The surface this nanobody covers on GTA-gp10, a phage tail tube protein from Alphaproteobacteria, is built mostly from helices, with adjoining loops and the C-terminal tail completing it. It presents a mixture of hydrophobic and charged side chains.

Target sequence: MSAQPTHPVAQAARGEAVLHIDGRPLILCLTMGALARLETAFGVDSLPALEARLRNLSSRDVLVVISALLHGTALSPADLASCRIHPDEAIAAITKAFDGAGV

Starting nanobody: QVQLVESGGGLVQAGGSLRLSCAASGSDILFLARGWYRQAPGKQRELVAVITVFGSTKYADSVEGRSTISSDNAKNTVYLQLSSLKPEDTAVYYCNARVFSSRSRVGVQDYWGQGTQVTVSS

Computed backbone of the complex, before any changes:
């Protein structure tokens, strides 16, 4: 096997997390844009309202969060609903993206 | 900015219980995580418990099974319930918050409270 790396690595920038979607490694990152997309998707207009909303996520809400956090790839919640995503990996990746935000 | 005020510390007998509170102030902020750290004399500050924006919790091994972290969003307050207290739990307990603010260039900042003393007598 060639040792030539040709794809982005999630840890190149702090705050990035990898989530495999249909076996493809995609990057989640909590950016200002991601926060704006979350506010829009959940119909809230403040960060405290967003925080309250994020505390009780349904399975569909998790897909909305993934869609908003995707970096470099655009997949809607509807697109994600038809993809293979391991629930435990999704929760871990979302958590890591929020834990590593900023800096 | 964000201010964190701890309360609920004090002197307690071994085997007893304590509830620490941390009230947060600030506007247009998102708490990514809130938690409790402690520092005993001559030791480094260590994590006790953390709760994330999603409600997930993590505990230090030394308090697992006898501590509970929770939040009350209406009061903008996080709590640490400690039970079965031991003399080695004696420390200053600090509230910590990891905060995202739309007004900050950095985005995420850590804030710390002033600390509250917990003393466990045998």

None of these binders has been made or assayed, so the structures and the effects on binding are all predictions. Residues are numbered sequentially along each chain, without an antibody numbering scheme. Each mutant is compared with the parent sequence, meaning the best design at that point. The starting nanobody cannot be placed on the target with confidence.

## Mutant 1: position 53

In CDR2, p.Val53Phe is predicted to improve binding. A defined complex now emerges, with Phe53 lying against target Glu51, Leu54 and Phe98 and making a backbone hydrogen bond to target Arg55. The ring probably reaches a hydrophobic patch that valine is too short to cover. This becomes the parent sequence.

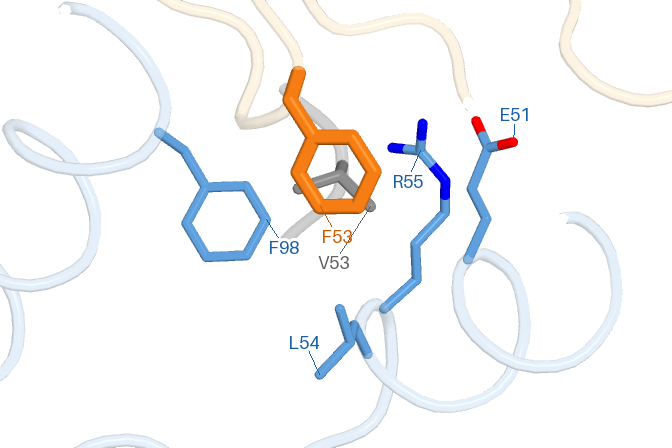
The p.Val53Phe edit, with the old side chain gray, the new one orange, and target Glu51, Leu54, Arg55 and Phe98 blue. The close-ups each come from a single predicted structure, whose polar contacts are dashed; the text follows the consensus of the predictions, so the two can differ.

## Mutant 2: positions 30 and 32

The CDR1 pair p.Leu30Lys + p.Leu32Trp comes out far behind in the prediction. In the parent sequence, binder Leu30 rests on target Leu47 and Glu51, and binder Leu32 on target Ala101 and Gly102; the mutant has no reliable placement. A buried charge or an oversized ring could be responsible, and the pair cannot tell us which.

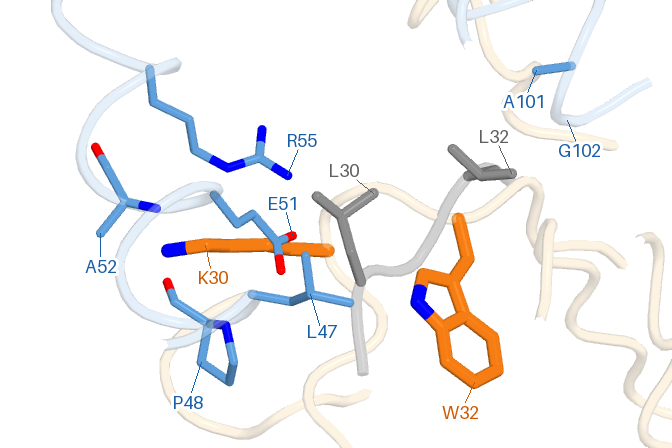
The p.Leu30Lys + p.Leu32Trp mutant laid onto the parent pose, near target Leu47, Glu51, Ala101 and Gly102.

## Mutant 3: position 53

With p.Phe53Gln there is a large predicted loss. The ring that covers target Glu51, Leu54 and Phe98 is gone, and the complex is again poorly defined. Glutamine has reasonable length, so the patch seems to need a nonpolar surface as well as reach.

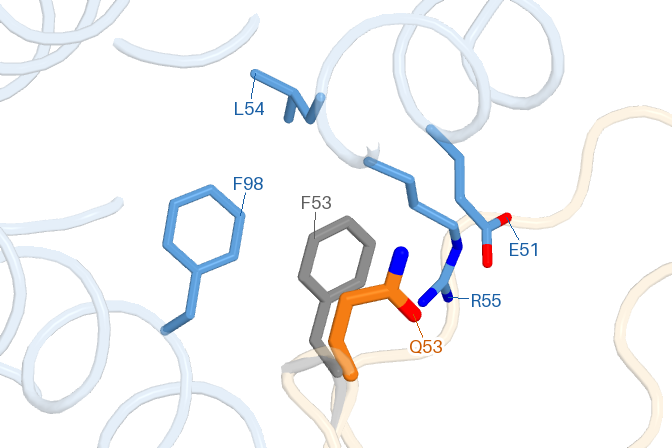
The p.Phe53Gln mutant superposed on the parent pose, with target Glu51, Leu54, Arg55 and Phe98.

## Mutant 4: position 100

In CDR3, p.Phe100Ser is expected to reduce affinity. Binder Phe100 covers a second hydrophobic patch, target Leu30, Met32 and Leu35, and with serine the binding mode becomes uncertain. A small hydroxyl side chain presumably cannot replace that packing.

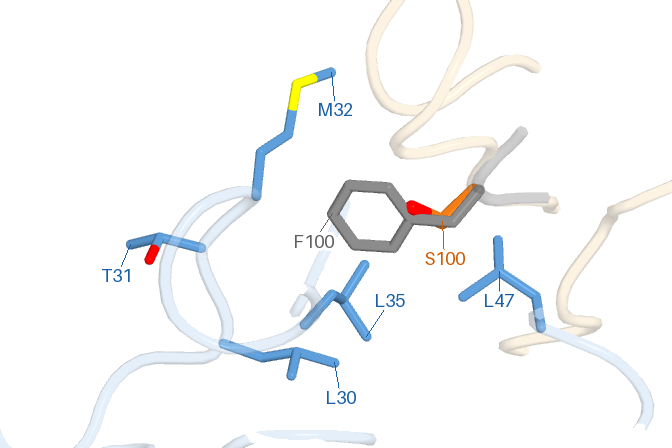
The p.Phe100Ser edit beside target Leu30, Thr31, Met32, Leu35 and Leu47.

## Mutant 5: positions 28 and 98

Together, p.Asp28His + p.Arg98Ser are predicted to impair binding severely. In the parent sequence, Asp28 of CDR1 touches target Ser46 and hydrogen-bonds to the backbone of target Leu47, while Arg98 of CDR3 leans on target Gly102. The mutant finds no convincing orientation, and the loss cannot be assigned to either edit.

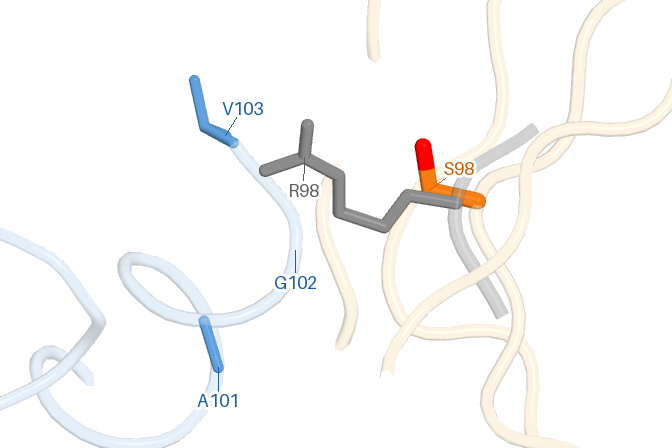
The p.Arg98Ser edit next to target Ala101, Gly102 and Val103.

## Mutant 6: position 102

The CDR3 edit p.Ser102Arg brings a large predicted gain. Serine only packs against target Leu47; arginine keeps that contact and extends to a salt bridge with target Glu39. Its long aliphatic stem and charged tip appear well matched to a leucine with an acid nearby. Binder Phe100 also picks up target Thr31, and binder Val108 meets target Ala101 and Gly102. The edit is carried forward.

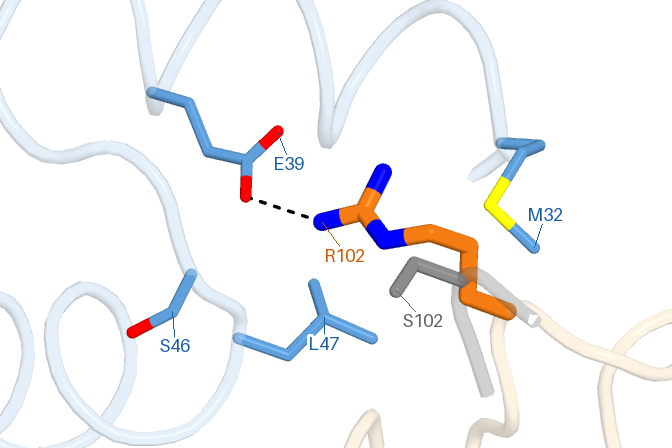
The p.Ser102Arg edit with target Met32, Glu39, Ser46 and Leu47.

## Mutant 7: position 29

In CDR1, p.Ile29Val comes out ahead in the prediction. Both side chains only graze target Leu47, Pro48 and Glu51, so the contacts do not explain why removing one carbon helps. Val29 joins the parent sequence.

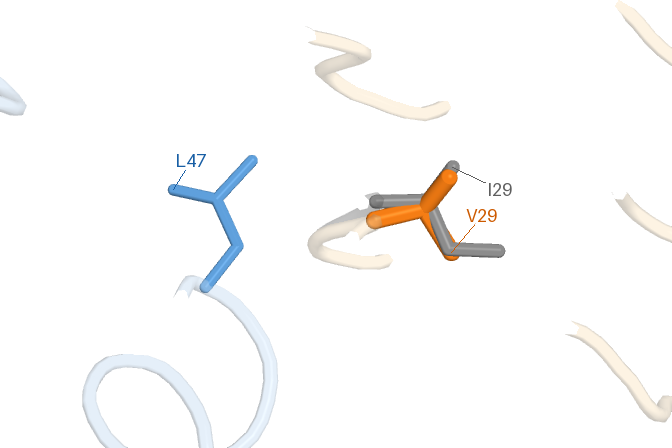
The p.Ile29Val edit near target Leu47.

## Mutant 8: positions 98 and 101

The CDR3 pair p.Arg98Phe + p.Ser101Thr is expected to reduce affinity sharply. Binder Arg98 only skims the target's C-terminal end, whereas phenylalanine sits on target Ala101 and Gly102. Threonine, like serine, scarcely reaches target Met32. Binder Ala33 replaces binder Val108 against target Gly102, and binder Thr52 gains a hydrogen bond to target Asp99. These shifts offer no clear reason for so large a loss, and neither edit is isolated.

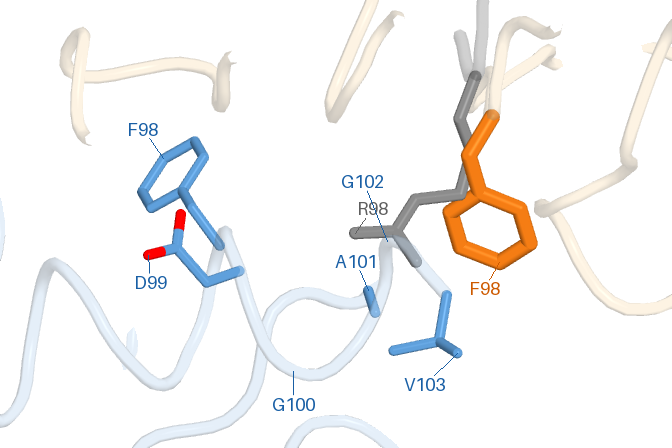
The p.Arg98Phe edit alongside the target stretch from Phe98 to Val103.

## Mutant 9: positions 28 and 53

For p.Asp28Ser + p.Phe53Leu the result is a predicted loss. Binder position 28 stays marginal, near target Leu47. Binder Leu53 keeps target Glu51, Arg55 and Phe98 but lets go of Leu54, while binder Thr52 gains a hydrogen bond to target Asp99. Thinner coverage of the hydrophobic patch is a plausible cause, though this pair alone cannot establish it.

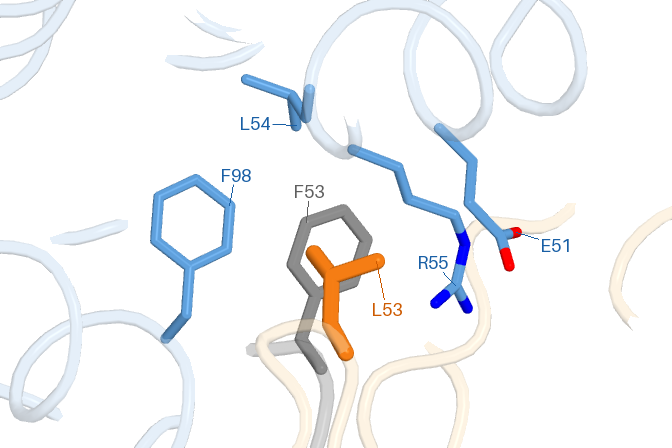
The p.Phe53Leu edit facing target Glu51, Leu54, Arg55 and Phe98.

## Mutant 10: position 98

On its own, p.Arg98Lys is predicted to impair binding. Arginine brushes target Asp99, Gly100, Ala101 and Val103, and lysine brushes only Gly102. Positive charge alone is apparently insufficient. The broad guanidinium group may matter, perhaps in supporting CDR3, but such faint contacts cannot settle that.

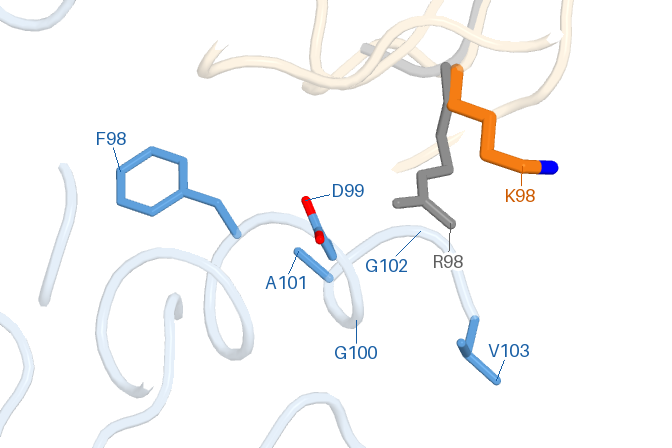
The p.Arg98Lys edit beside target residues Phe98 through Val103.

## Mutant 11: positions 53 and 106

Combining p.Phe53Leu + p.Val106Gly leaves predicted binding about unchanged. Here leucine retains all of phenylalanine's partners, including target Leu54, and binder Phe54 trades target Thr95 for Leu54. Position 106 in CDR3 has no lasting contact before or after. Leucine thus seems adequate in this combination, though whether glycine compensates is unclear. Neither edit is kept.

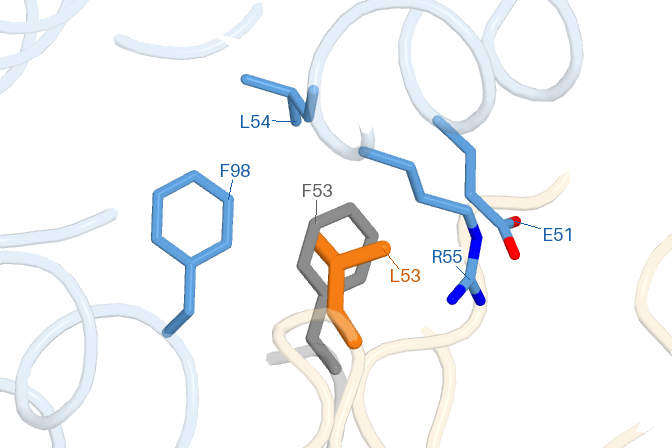
The p.Phe53Leu edit among target Glu51, Leu54, Arg55 and Phe98.

## Mutant 12: position 28

Taken alone, p.Asp28Ser comes out level in the prediction. Aspartate lightly touches target Ser46, Leu47 and Pro48, and serine the latter two. This tolerance points to p.Phe53Leu as the likelier liability in mutant 9. The parent sequence retains Asp28.

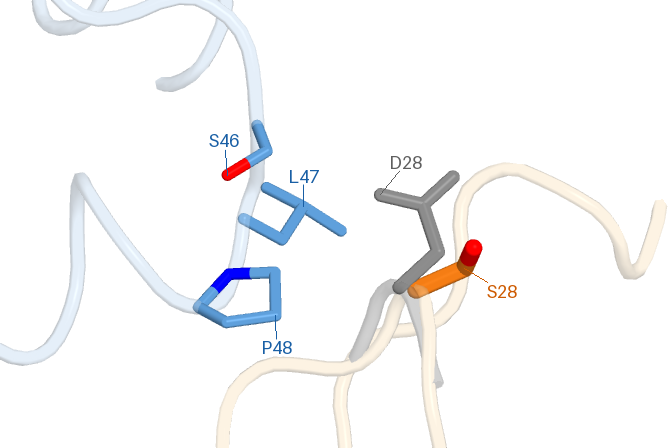
The p.Asp28Ser edit with target Ser46, Leu47 and Pro48.

## Mutant 13: position 109

In CDR3, p.Gln109Glu is expected to leave affinity much as it is. Neither side chain engages the target consistently, so the added charge probably has little to act on. The edit is not adopted.

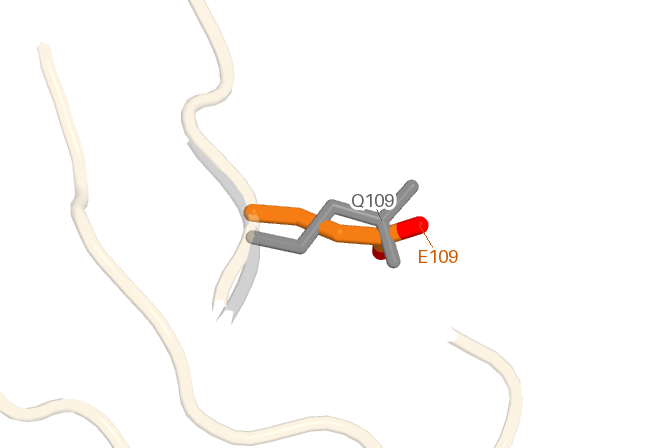
The p.Gln109Glu edit, with no target residue near enough to draw.

## Mutant 14: positions 52 and 105

The pair p.Thr52Leu + p.Arg105Pro is expected to enhance affinity. In CDR2, leucine lies against target Asp99 just as threonine does, and position 105 in CDR3 has no stable partner on the target either way. Leucine might bury more surface, or proline might stiffen the loop, but the contacts do not reveal which edit helps. Both enter the parent sequence.

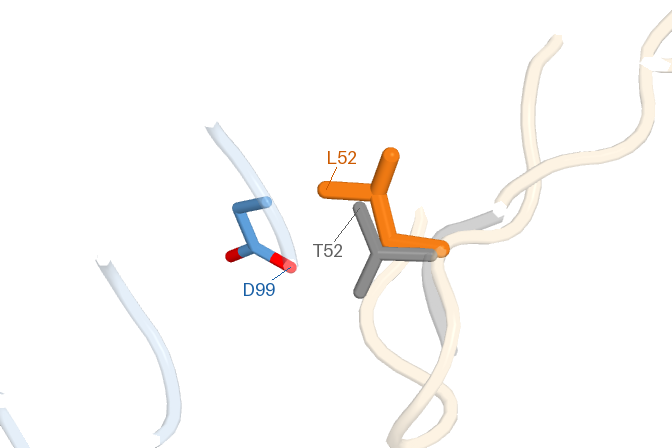
The p.Thr52Leu edit against target Asp99.

## Mutant 15: position 54

The CDR2 edit p.Phe54Met comes out behind in the prediction. Phenylalanine spans target Leu57, Ile94, Thr95 and Phe98; methionine gives up Leu57 and Ile94 for packing and a backbone hydrogen bond at target Asp99. Binder Ala33, Leu52 and Phe53 also gain contacts near the target's C terminus, but binder Phe31 loses its backbone hydrogen bond to target Arg55, and binder Val108 leaves target Gly102. The new contacts seem a poor exchange for the ring's hydrophobic coverage.

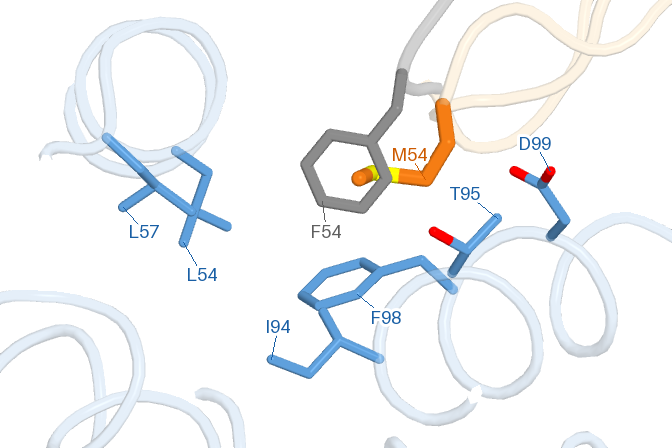
The p.Phe54Met edit with target Leu54, Leu57, Ile94, Thr95, Phe98 and Asp99.

## Mutant 16: position 30

In CDR1, p.Leu30Trp produces a large predicted loss. Leucine fits against target Leu47, Leu50 and Glu51. Tryptophan leaves target Leu47 and spreads onto target Leu30, Leu35, Leu54 and Phe98. Binder Asp28 and Arg98 gain packing on target Leu47 and Val103 respectively, while binder Phe31 stops packing against target Glu51. The indole touches more of the target, but its bulk may distort the surrounding fit.

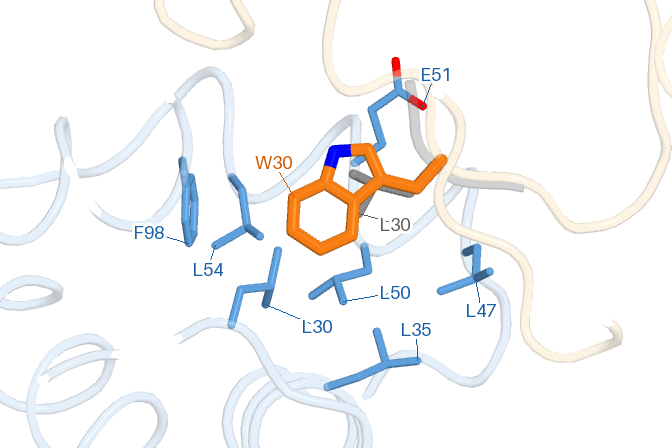
The p.Leu30Trp edit amid target Leu30, Leu35, Leu47, Leu50, Glu51, Leu54 and Phe98.

## Mutant 17: positions 98 and 100

Together, p.Arg98Glu + p.Phe100Tyr are predicted to impair binding. Glutamate settles on target Gly102, which arginine only skirts. Tyrosine holds target Met32 and Leu35 but loses Leu30 and Thr31. In CDR1, binder Leu30 and Leu32 come away from target Leu47 and Ala101. Either the charge reversal or a hydroxyl on a nonpolar patch could be the cause.

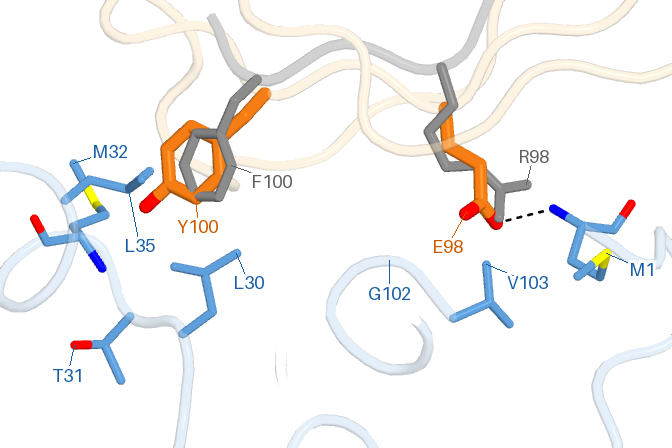
The p.Arg98Glu + p.Phe100Tyr edits near target Leu30, Thr31, Met32, Leu35, Gly102 and Val103.

## Mutant 18: position 53

As a single edit, p.Phe53Leu is expected to reduce affinity. Leucine still meets target Glu51, Arg55 and Phe98 but misses Leu54, and binder positions 53 and 31 both lose their backbone hydrogen bonds to target Arg55. New packing by binder Phe54 on target Leu54 and binder Asp28 on target Leu47 apparently falls short. Read with mutants 9 and 11, leucine looks like a borderline substitute, keeping pace only where it still reaches target Leu54.

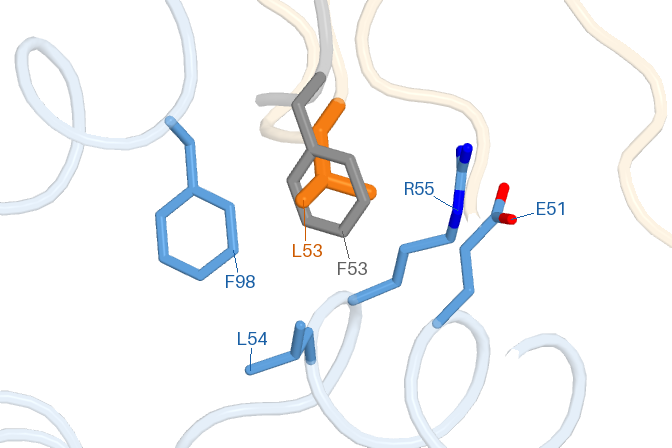
The p.Phe53Leu edit opposite target Glu51, Leu54, Arg55 and Phe98.

## Mutant 19: position 101

In CDR3, p.Ser101Glu makes no appreciable difference to predicted binding. Serine has glancing contacts with target Met32 and Leu47, and glutamate has none that persist. Binder Leu30 and Phe54 lose target Leu47 and Leu57 respectively, without evident cost, so those contacts alone are unlikely to explain earlier losses. The parent sequence stands.

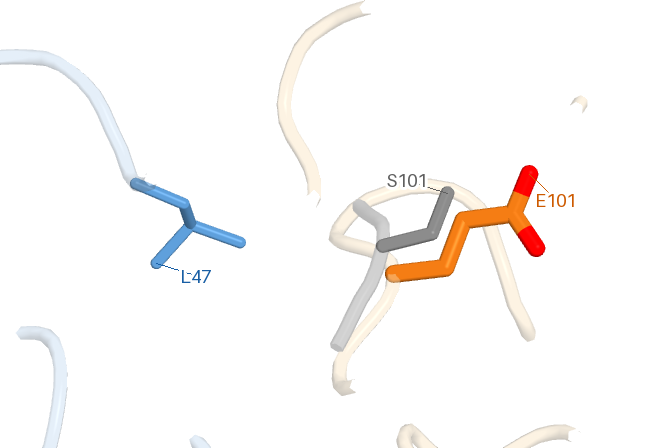
The p.Ser101Glu edit near target Leu47.

## The resulting design

The best design is mutant 14, which carries p.Ile29Val + p.Thr52Leu + p.Val53Phe + p.Ser102Arg + p.Arg105Pro. It comes out far ahead of the starting nanobody in the prediction, with a confidently modelled interface.

Its sequence: QVQLVESGGGLVQAGGSLRLSCAASGSDVLFLARGWYRQAPGKQRELVAVILFFGSTKYADSVEGRSTISSDNAKNTVYLQLSSLKPEDTAVYYCNARVFSRRSPVGVQDYWGQGTQVTVSS

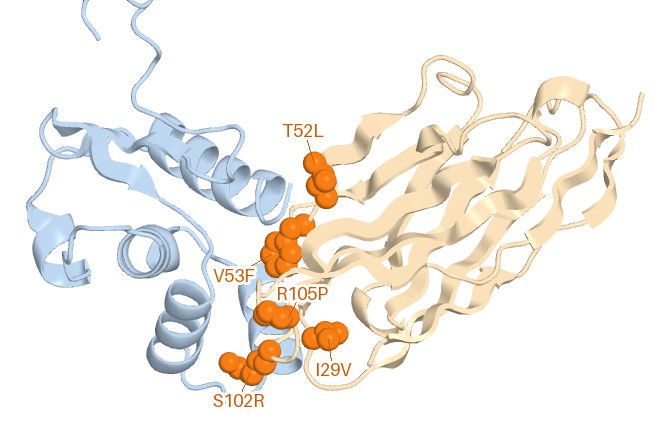
The whole complex, with the target pale blue, the binder pale orange, and side chains that differ from the start as orange spheres.

## What the target wants

The predictions favor phenylalanine at three binder positions. Phe53 covers target Leu54 and Phe98 with a backbone hydrogen bond to target Arg55, Phe54 extends that coverage to target Leu57 and Ile94, and Phe100 takes the patch at target Leu30, Met32 and Leu35. They also favor arginine at binder position 102, reaching across target Leu47 to Glu39. In CDR1, a medium-sized aliphatic side chain suits position 30, next to the backbone hydrogen bonds from binder Phe31 to target Glu51 and Arg55.

Binder Val29, Arg98 and the Leu52 and Pro105 pair are favored too, although their contacts do not show why. Binder positions 28, 101 and 109 tolerate the single edits tried, without predicted benefit. The predictions argue against small or polar side chains at binder positions 53 and 100, methionine at 54, tryptophan at 30 and even the conservative lysine at 98. They favor a side chain that matches its patch in size and chemistry over one that merely touches more of the target.